Side-chain swaps in a minibinder against odorant-binding protein 3

An asparagine set among the leucines of a helix was the most distinctive residue of the site on the target, odorant-binding protein 3 from Crambidae moths. The binder was a helical protein of 91 residues. All structures were computed, and each effect came from comparing predicted interfaces rather than from measurement.

Target sequence: MLVKSVLILSTVLLSSDAAFVDTLKKCGKNDGECHREMIQNVLKEASKPGIQELNIPPFDPVVLKDVSIPILNVVDLELADGVVRGMRNCVVNSFVTAMEKGKASMDITCDLVVKGKYKAFSNSPLVKSVLGADKLRGDGNAKLKIEQLNVKFDFHFFIEERDGETYIKCKDKKLDYKYEVKGKVVFAADHLYLDDKDASEVIVNLLNQNWRLVVESAGQQLMGRAMDRIKVFFTSFFGSVPTKYYIIDDLTPYVK

Starting binder sequence: MSEEFAGLRPLIEFAVNALLNAVETGRKKPSEAVANLEEVLRNLPGPVGRVALERLRARSGREELDSFEEFREWLRDMEEVLDEIEEELEA

A model of the two together, with the target as the first chain:
Amino acid sequence: MLVKSVLILSTVLLSSDAAFVDTLKKCGKNDGECHREMIQNVLKEASKPGIQELNIPPFDPVVLKDVSIPILNVVDLELADGVVRGMRNCVVNSFVTAMEKGKASMDITCDLVVKGKYKAFSNSPLVKSVLGADKLRGDGNAKLKIEQLNVKFDFHFFIEERDGETYIKCKDKKLDYKYEVKGKVVFAADHLYLDDKDASEVIVNLLNQNWRLVVESAGQQLMGRAMDRIKVFFTSFFGSVPTKYYIIDDLTPYVK
Amino acid sequence: MSEEFAGLRPLIEFAVNALLNAVETGRKKPSEAVANLEEVLRNLPGPVGRVALERLRARSGREELDSFEEFREWLRDMEEVLDEIEEELEA
Repeated sequence: MLVKSVLILSTVLLSSDAAFVDTLKKCGKNDGECHREMIQNVLKEASKPGIQELNIPPFDPVVLKDVSIPILNVVDLELADGVVRGMRNCVVNSFVTAMEKGKASMDITCDLVVKGKYKAFSNSPLVKSVLGADKLRGDGNAKLKIEQLNVKFDFHFFIEERDGETYIKCKDKKLDYKYEVKGKVVFAADHLYLDDKDASEVIVNLLNQNWRLVVESAGQQLMGRAMDRIKVFFTSFFGSVPTKYYIIDDLTPYVK
Repeated sequence: MSEEFAGLRPLIEFAVNALLNAVETGRKKPSEAVANLEEVLRNLPGPVGRVALERLRARSGREELDSFEEFREWLRDMEEVLDEIEEELEA
């Protein structure tokens, strides 16, 4: 009885304490394909549980707080309890490092679904001009399917030495990025009203017919917030993990 | 270049597409759609909408639009005016 209880407890404790950094592949400093595969594996393995040792929460789903966006500068949209799903299945197309320049570039493509409770409001004269109503109001559930979102971003870094170990430190306050929806965006929402009449189907159809223009209007702000979250992820990882766990080369010659 | 004008083109194009659909399907008269687009221009932030309206009025000899094709011609005039303004802002 007692021996079996100790074995069960020991097994549970060992399985819960596996160090994340021990699971990383070591790559040559400029071996982009090795880095690409490692990042691809992190998305698959760590996106749902997160990385507790590094204080990185789950990132599939990603929880959105307090998203507020002016749509076409006409409608104030709020998304209160939003979640983004699909990060686990993103495809890392390439990862390129130039260690001597302190720059890395990533190309990634994702199929994402955003869901949440939303509120929308406008009494702009433009609502009257375009939709024939004095007021637009929404209070319901929204869904956004994003097909083939491609993001290319750069980050700039230097190598620092701390307590005999080398670390990558991000220099950017904001990441440089470009994005493109190579597929399409599909909107769904309920409880959208024009002058207190349910117009959800009409408005959603109009949004779907013009999804590119909606993305052009709102996408920069949303992408800026997404890139800020990615920068926090990188800052947490690189700040906590010495390079020896994922880079084969001695980076001391690059220390600034 | 004006980042303010670049942000306004999606709004204008969205309004055009919505009103094109309404006119094409008979839900709105061409003259009403033109009036709606003139109001969109009037409510734009900054001077671009007012300048566009002045130029469109100077070009227009039309007293009334009765057909989808006449509406499309007006839209081409509006696009040309907006393109002229955009080029001037980039100069």

That asparagine, the target's N210, formed a hydrogen bond with N17 on the binder's first helix. Nearby, the binder's F14 lay against target residues L72, L206, L207 and N210, while its second helix covered the target's P125, L126 and S129. Each candidate was built from, and compared with, the working design, meaning the best one so far.

The first candidate, E13->D with N36->S, was predicted to leave binding essentially unchanged. The shorter acid on helix 1 still rested on the target's L213, and the serine on helix 2 replaced packing against the target's S129 with a hydrogen bond to its backbone. Neither swap was kept.

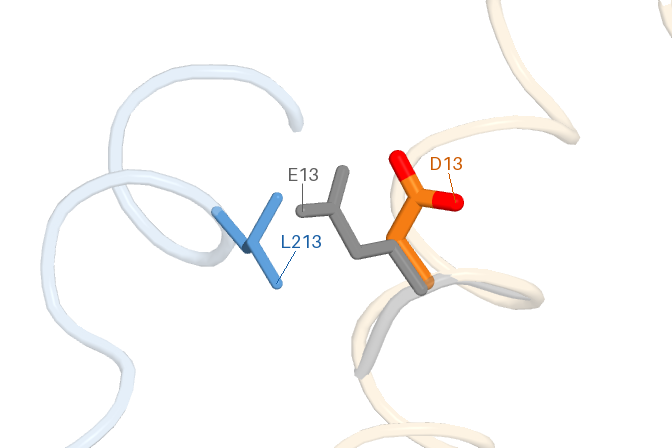
E13->D beside the target's L213, with the old side chain in gray, the new one in orange and target residues in blue. Dashes in these pictures mark polar contacts in a single prediction; the text counts only contacts that most of the models share.

E13->Q with V40->P was predicted to impair binding, and both were dropped. No reliable pose emerged. The binder's V40 had lain against the target's L126, and because proline disrupts helical hydrogen bonding, its arrival in helix 2 was the likelier cause.

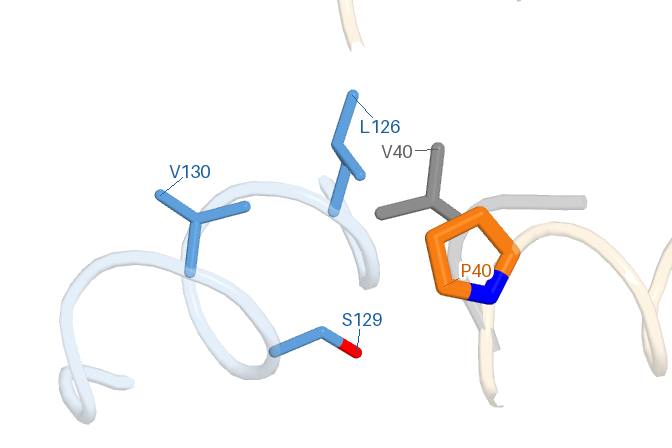
V40->P with the target's L126, S129 and V130.

Pairing V48->A in helix 3 with E86->L in helix 4 made little difference to predicted binding. Neither position held a lasting contact with the target before or after, although the binder's N43 slipped off the target's L126. The starting design stayed in place.

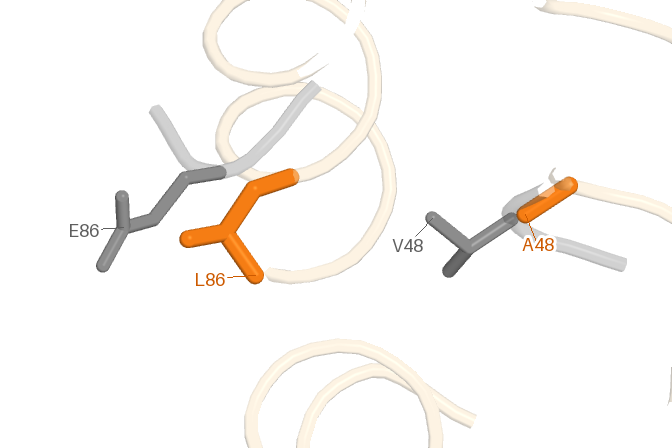
V48->A and E86->L, with no target residue near enough to be drawn.

L11->A with E54->R was predicted to improve binding, and this became the working design. Position 11 on helix 1 shifted from the target's V74 to its L72, while position 54 on helix 3 stayed clear of the interface. New hydrogen bonds joined the binder's G7 backbone to the target's N73, and the binder's N36 to the target's S129 backbone, though N43 lost touch with the target's L126. The binder may have settled differently, but the swaps' contributions could not be separated.

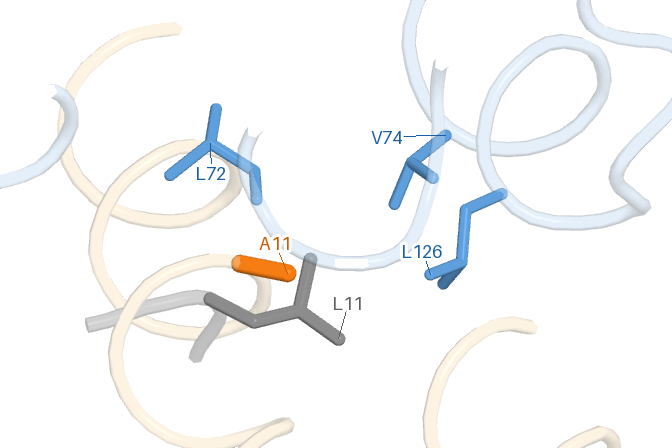
L11->A with the target's L72, V74 and L126.

For E13->D with F14->Y, the prediction was a severely destabilized complex with no dependable pose, and the pair was rejected. Aspartate at 13 had been tolerated earlier, which pointed to the tyrosine. The binder's F14 had nestled among target leucines, where an added hydroxyl would probably be crowded or lack a partner.

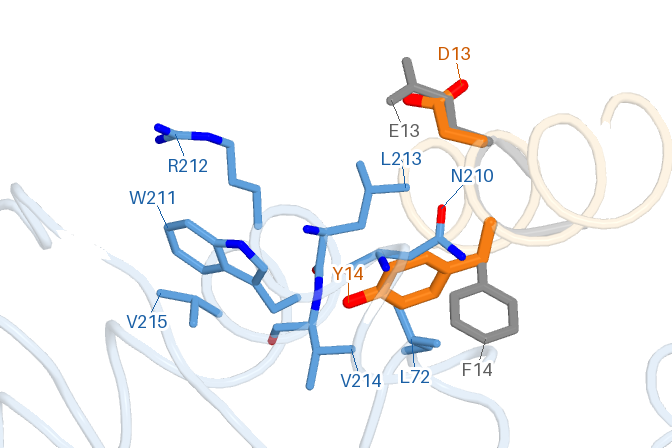
F14->Y and E13->D laid onto the earlier design's pose, near the target's L72, N210, L213 and V214.

E39->D with V40->K was predicted to impair binding greatly and was discarded. These helix 2 positions had touched the target's S129 and L126 respectively, but the candidate could not be placed with confidence. Putting a charged lysine against leucine was a plausible cause, although the shortened acid may have contributed.

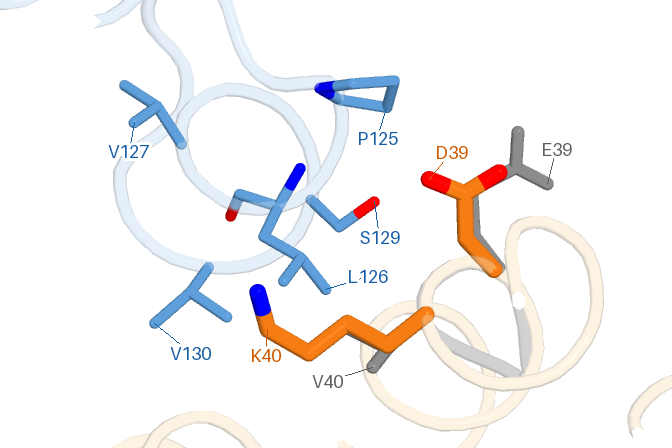
V40->K and E39->D laid onto the earlier design's pose, near the target's P125, L126, S129 and V130.

Predicted binding held level with A18->I and E39->R, so neither was retained. On helix 1, isoleucine kept alanine's contact with the target's L206 and added V130, and the binder's F14 reached the target's L213. However, the arginine only grazed the target's S129, and the binder's N17 lost its packing against the target's N210. Gains and losses may have cancelled.

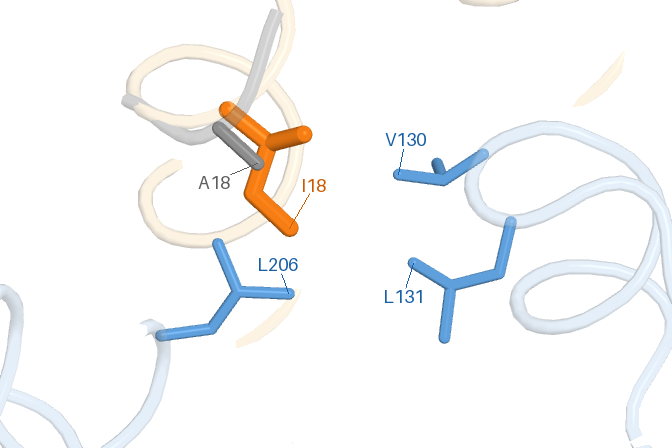
A18->I with the target's V130, L131 and L206.

N17->Y alone was predicted to destabilize the complex sharply and was not adopted. The binder's asparagine had both hydrogen-bonded to and nestled against the target's N210, whereas tyrosine yielded no trustworthy pose. Its large ring probably could not fit where the small amide had met its partner.

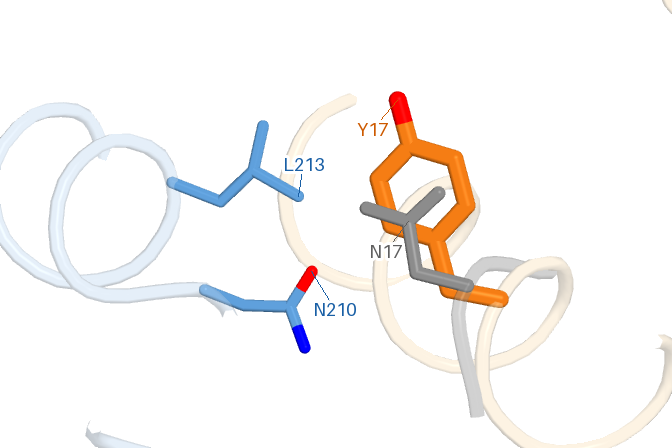
N17->Y with the target's N210 and L213.

The single swap E13->R had no appreciable effect on predicted binding and was set aside. Arginine leaned on the target's L213 as glutamate had, though the binder's N17 again packed less closely with the target's N210. Indifference to charge reversal suggested that position 13 made its contact through the carbon portion of the side chain.

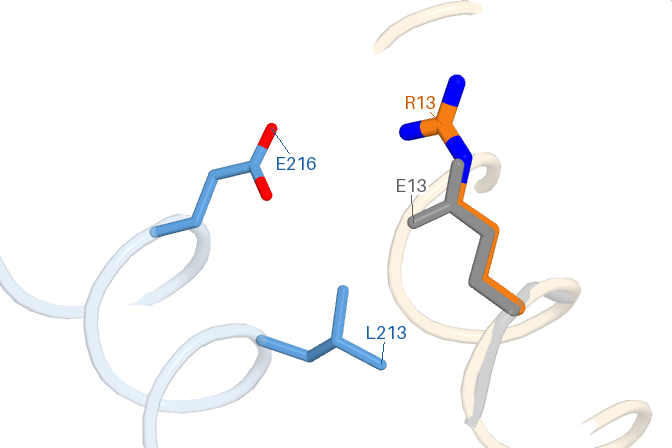
E13->R with the target's L213 and E216.

N43->L with L75->A was predicted to stabilize the complex, and both entered the working design. On helix 2, asparagine had touched only the target's P125, while leucine also reached L126, a nonpolar pairing that suited this patch. Position 75 on helix 4 made no persistent target contact, but an indirect contribution could not be excluded.

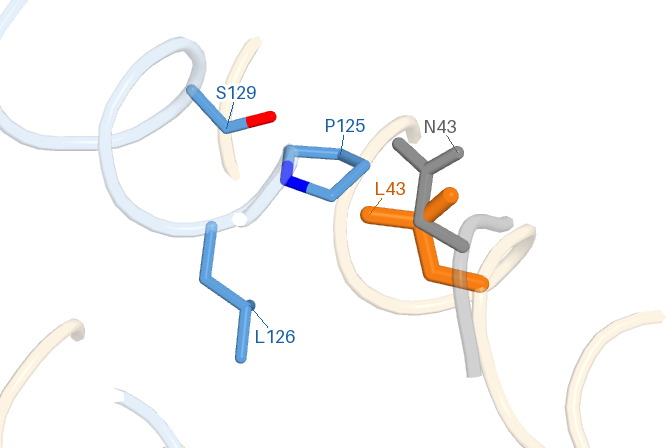
N43->L with the target's P125, L126 and S129.

Combining L8->H with A15->Q on helix 1 was predicted to weaken binding markedly, and neither was carried forward. Histidine pressed on the target's N73, which leucine had only brushed, glutamine kept alanine's contact with the target's V130, and the binder's F14 gained the target's V214. These contacts did not explain the loss, though a polar amide beside valine may have been costly.

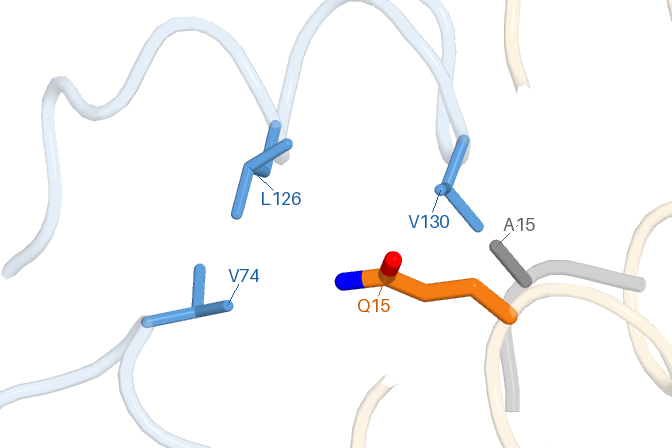
A15->Q with the target's V74, L126 and V130.

E13->K with the reversion L43->N was predicted to bind about as well as the working design, which was left as it was. Lysine still lay on the target's L213, while asparagine kept the target's P125 and gave up L126. Unless lysine compensated, leucine at 43 mattered less than its added contact had suggested.

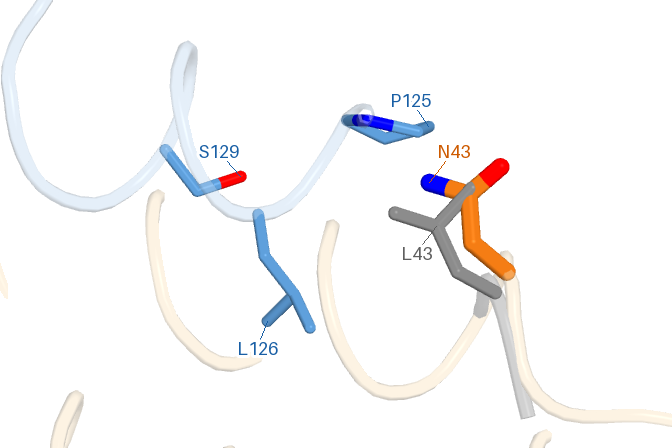
L43->N with the target's P125, L126 and S129.

A large loss of binding was predicted for P10->F with L43->W, and the pair was abandoned. The proline on helix 1 had sat against the target's E216, and the leucine against its P125 and L126. No credible pose remained, perhaps because one or both aromatic rings were too bulky for these close approaches.

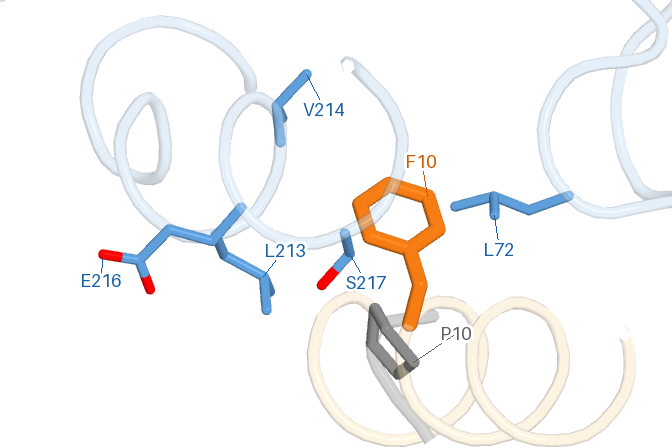
P10->F with the target's L72, L213, V214, E216 and S217.

A11->E with A18->W was predicted to destabilize the complex heavily, so both alanines stayed. A11 had touched the target's L72, and A18 had skimmed its V130 and L206. The candidate found no convincing pose, which could reflect a charge in a nonpolar patch, an oversized ring, or both.

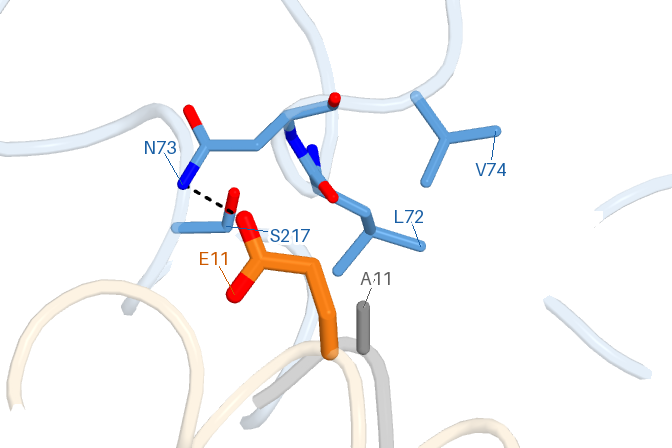
A11->E with the target's L72, N73, V74 and S217.

On its own, A11->M was predicted to improve binding, and it joined the working design. Methionine preserved the contact with the target's L72 and extended to its L126. The flexible, unbranched chain probably bridged these leucines in a way that neither the short alanine nor the original branched leucine had managed.

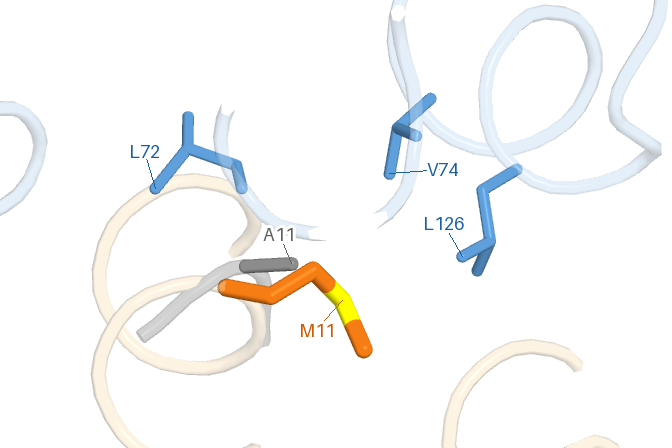
A11->M with the target's L72, V74 and L126.

P10->L with M11->F was predicted to impair binding substantially, and neither swap survived. Leucine kept the target's E216 but traded L213 for S217, and phenylalanine added the target's V74 to L72 and L126. The binder's F14 moved off the target's L72 and onto V214, its L44 met the target's L126, and its N36 lost the hydrogen bond to the target's S129. The extra bulk may have pushed helix 1 out of its preferred seat.

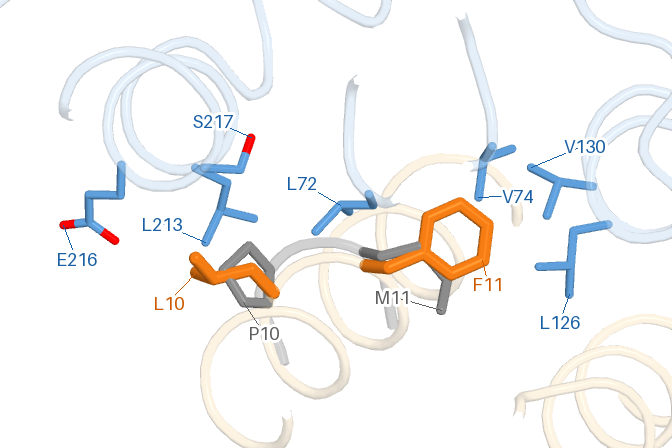
M11->F and P10->L with the target's L72, V74, L126, L213, E216 and S217.

With E13->L and L44->V, the complex was predicted to become more stable, and both were kept. Leucine gave the target's L213 a nonpolar partner, while position 44, in a loop, had no sustained target contact. The binder's R9 formed a salt bridge with the target's E216, and its P10 and N21 reached the target's S217 and L206 respectively. The binder's A15 left the target's V130, and its N36 lost the hydrogen bond to the target's S129. Neither swap was tested alone.

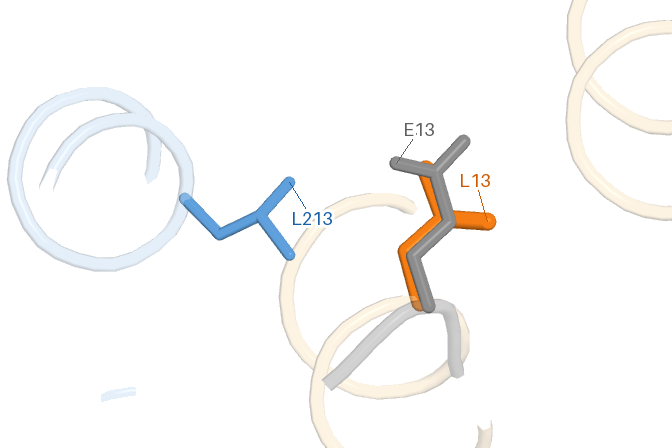
E13->L beside the target's L213.

That candidate was the best overall, with a confidently modelled interface and far better predicted binding than the start. Its net changes were L11->M, E13->L, N43->L, L44->V, E54->R and L75->A.

Final binder sequence: MSEEFAGLRPMILFAVNALLNAVETGRKKPSEAVANLEEVLRLVPGPVGRVALRRLRARSGREELDSFEEFREWARDMEEVLDEIEEELEA

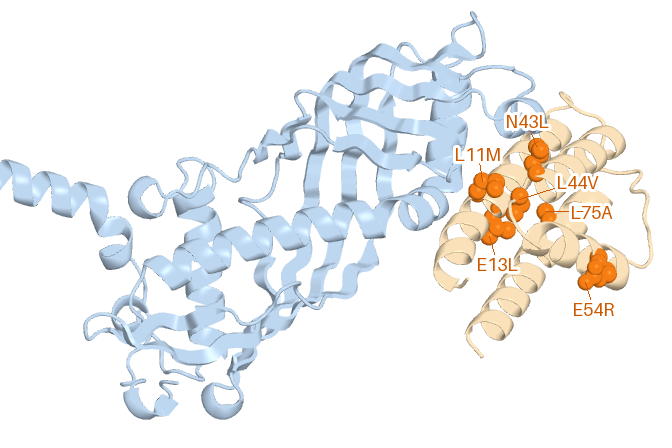
The final complex, with the target in pale blue, the binder in pale orange and side chains that differ from the start as orange spheres.

For this target, the predictions favored a largely nonpolar face on helix 1 with a few well-placed polar groups. They favored phenylalanine at binder position 14 among the target's L72, L206, L207 and V214, asparagine at 17 to hydrogen-bond with the target's N210, and methionine at 11 spanning the target's L72 and L126. Proline at 10 and arginine at 9 suited the region around the target's E216. Position 13 accepted either charge, though leucine featured in the best design. On helix 2, valine at 40 and, less certainly, leucine at 43 suited the target's L126.

The predictions argued most directly against tyrosine at binder position 17. On the evidence of paired swaps, they also disfavored tyrosine at 14, proline or lysine at 40, larger residues at 10, large rings at 11, 18 or 43, and charged or polar groups at 11 or 15.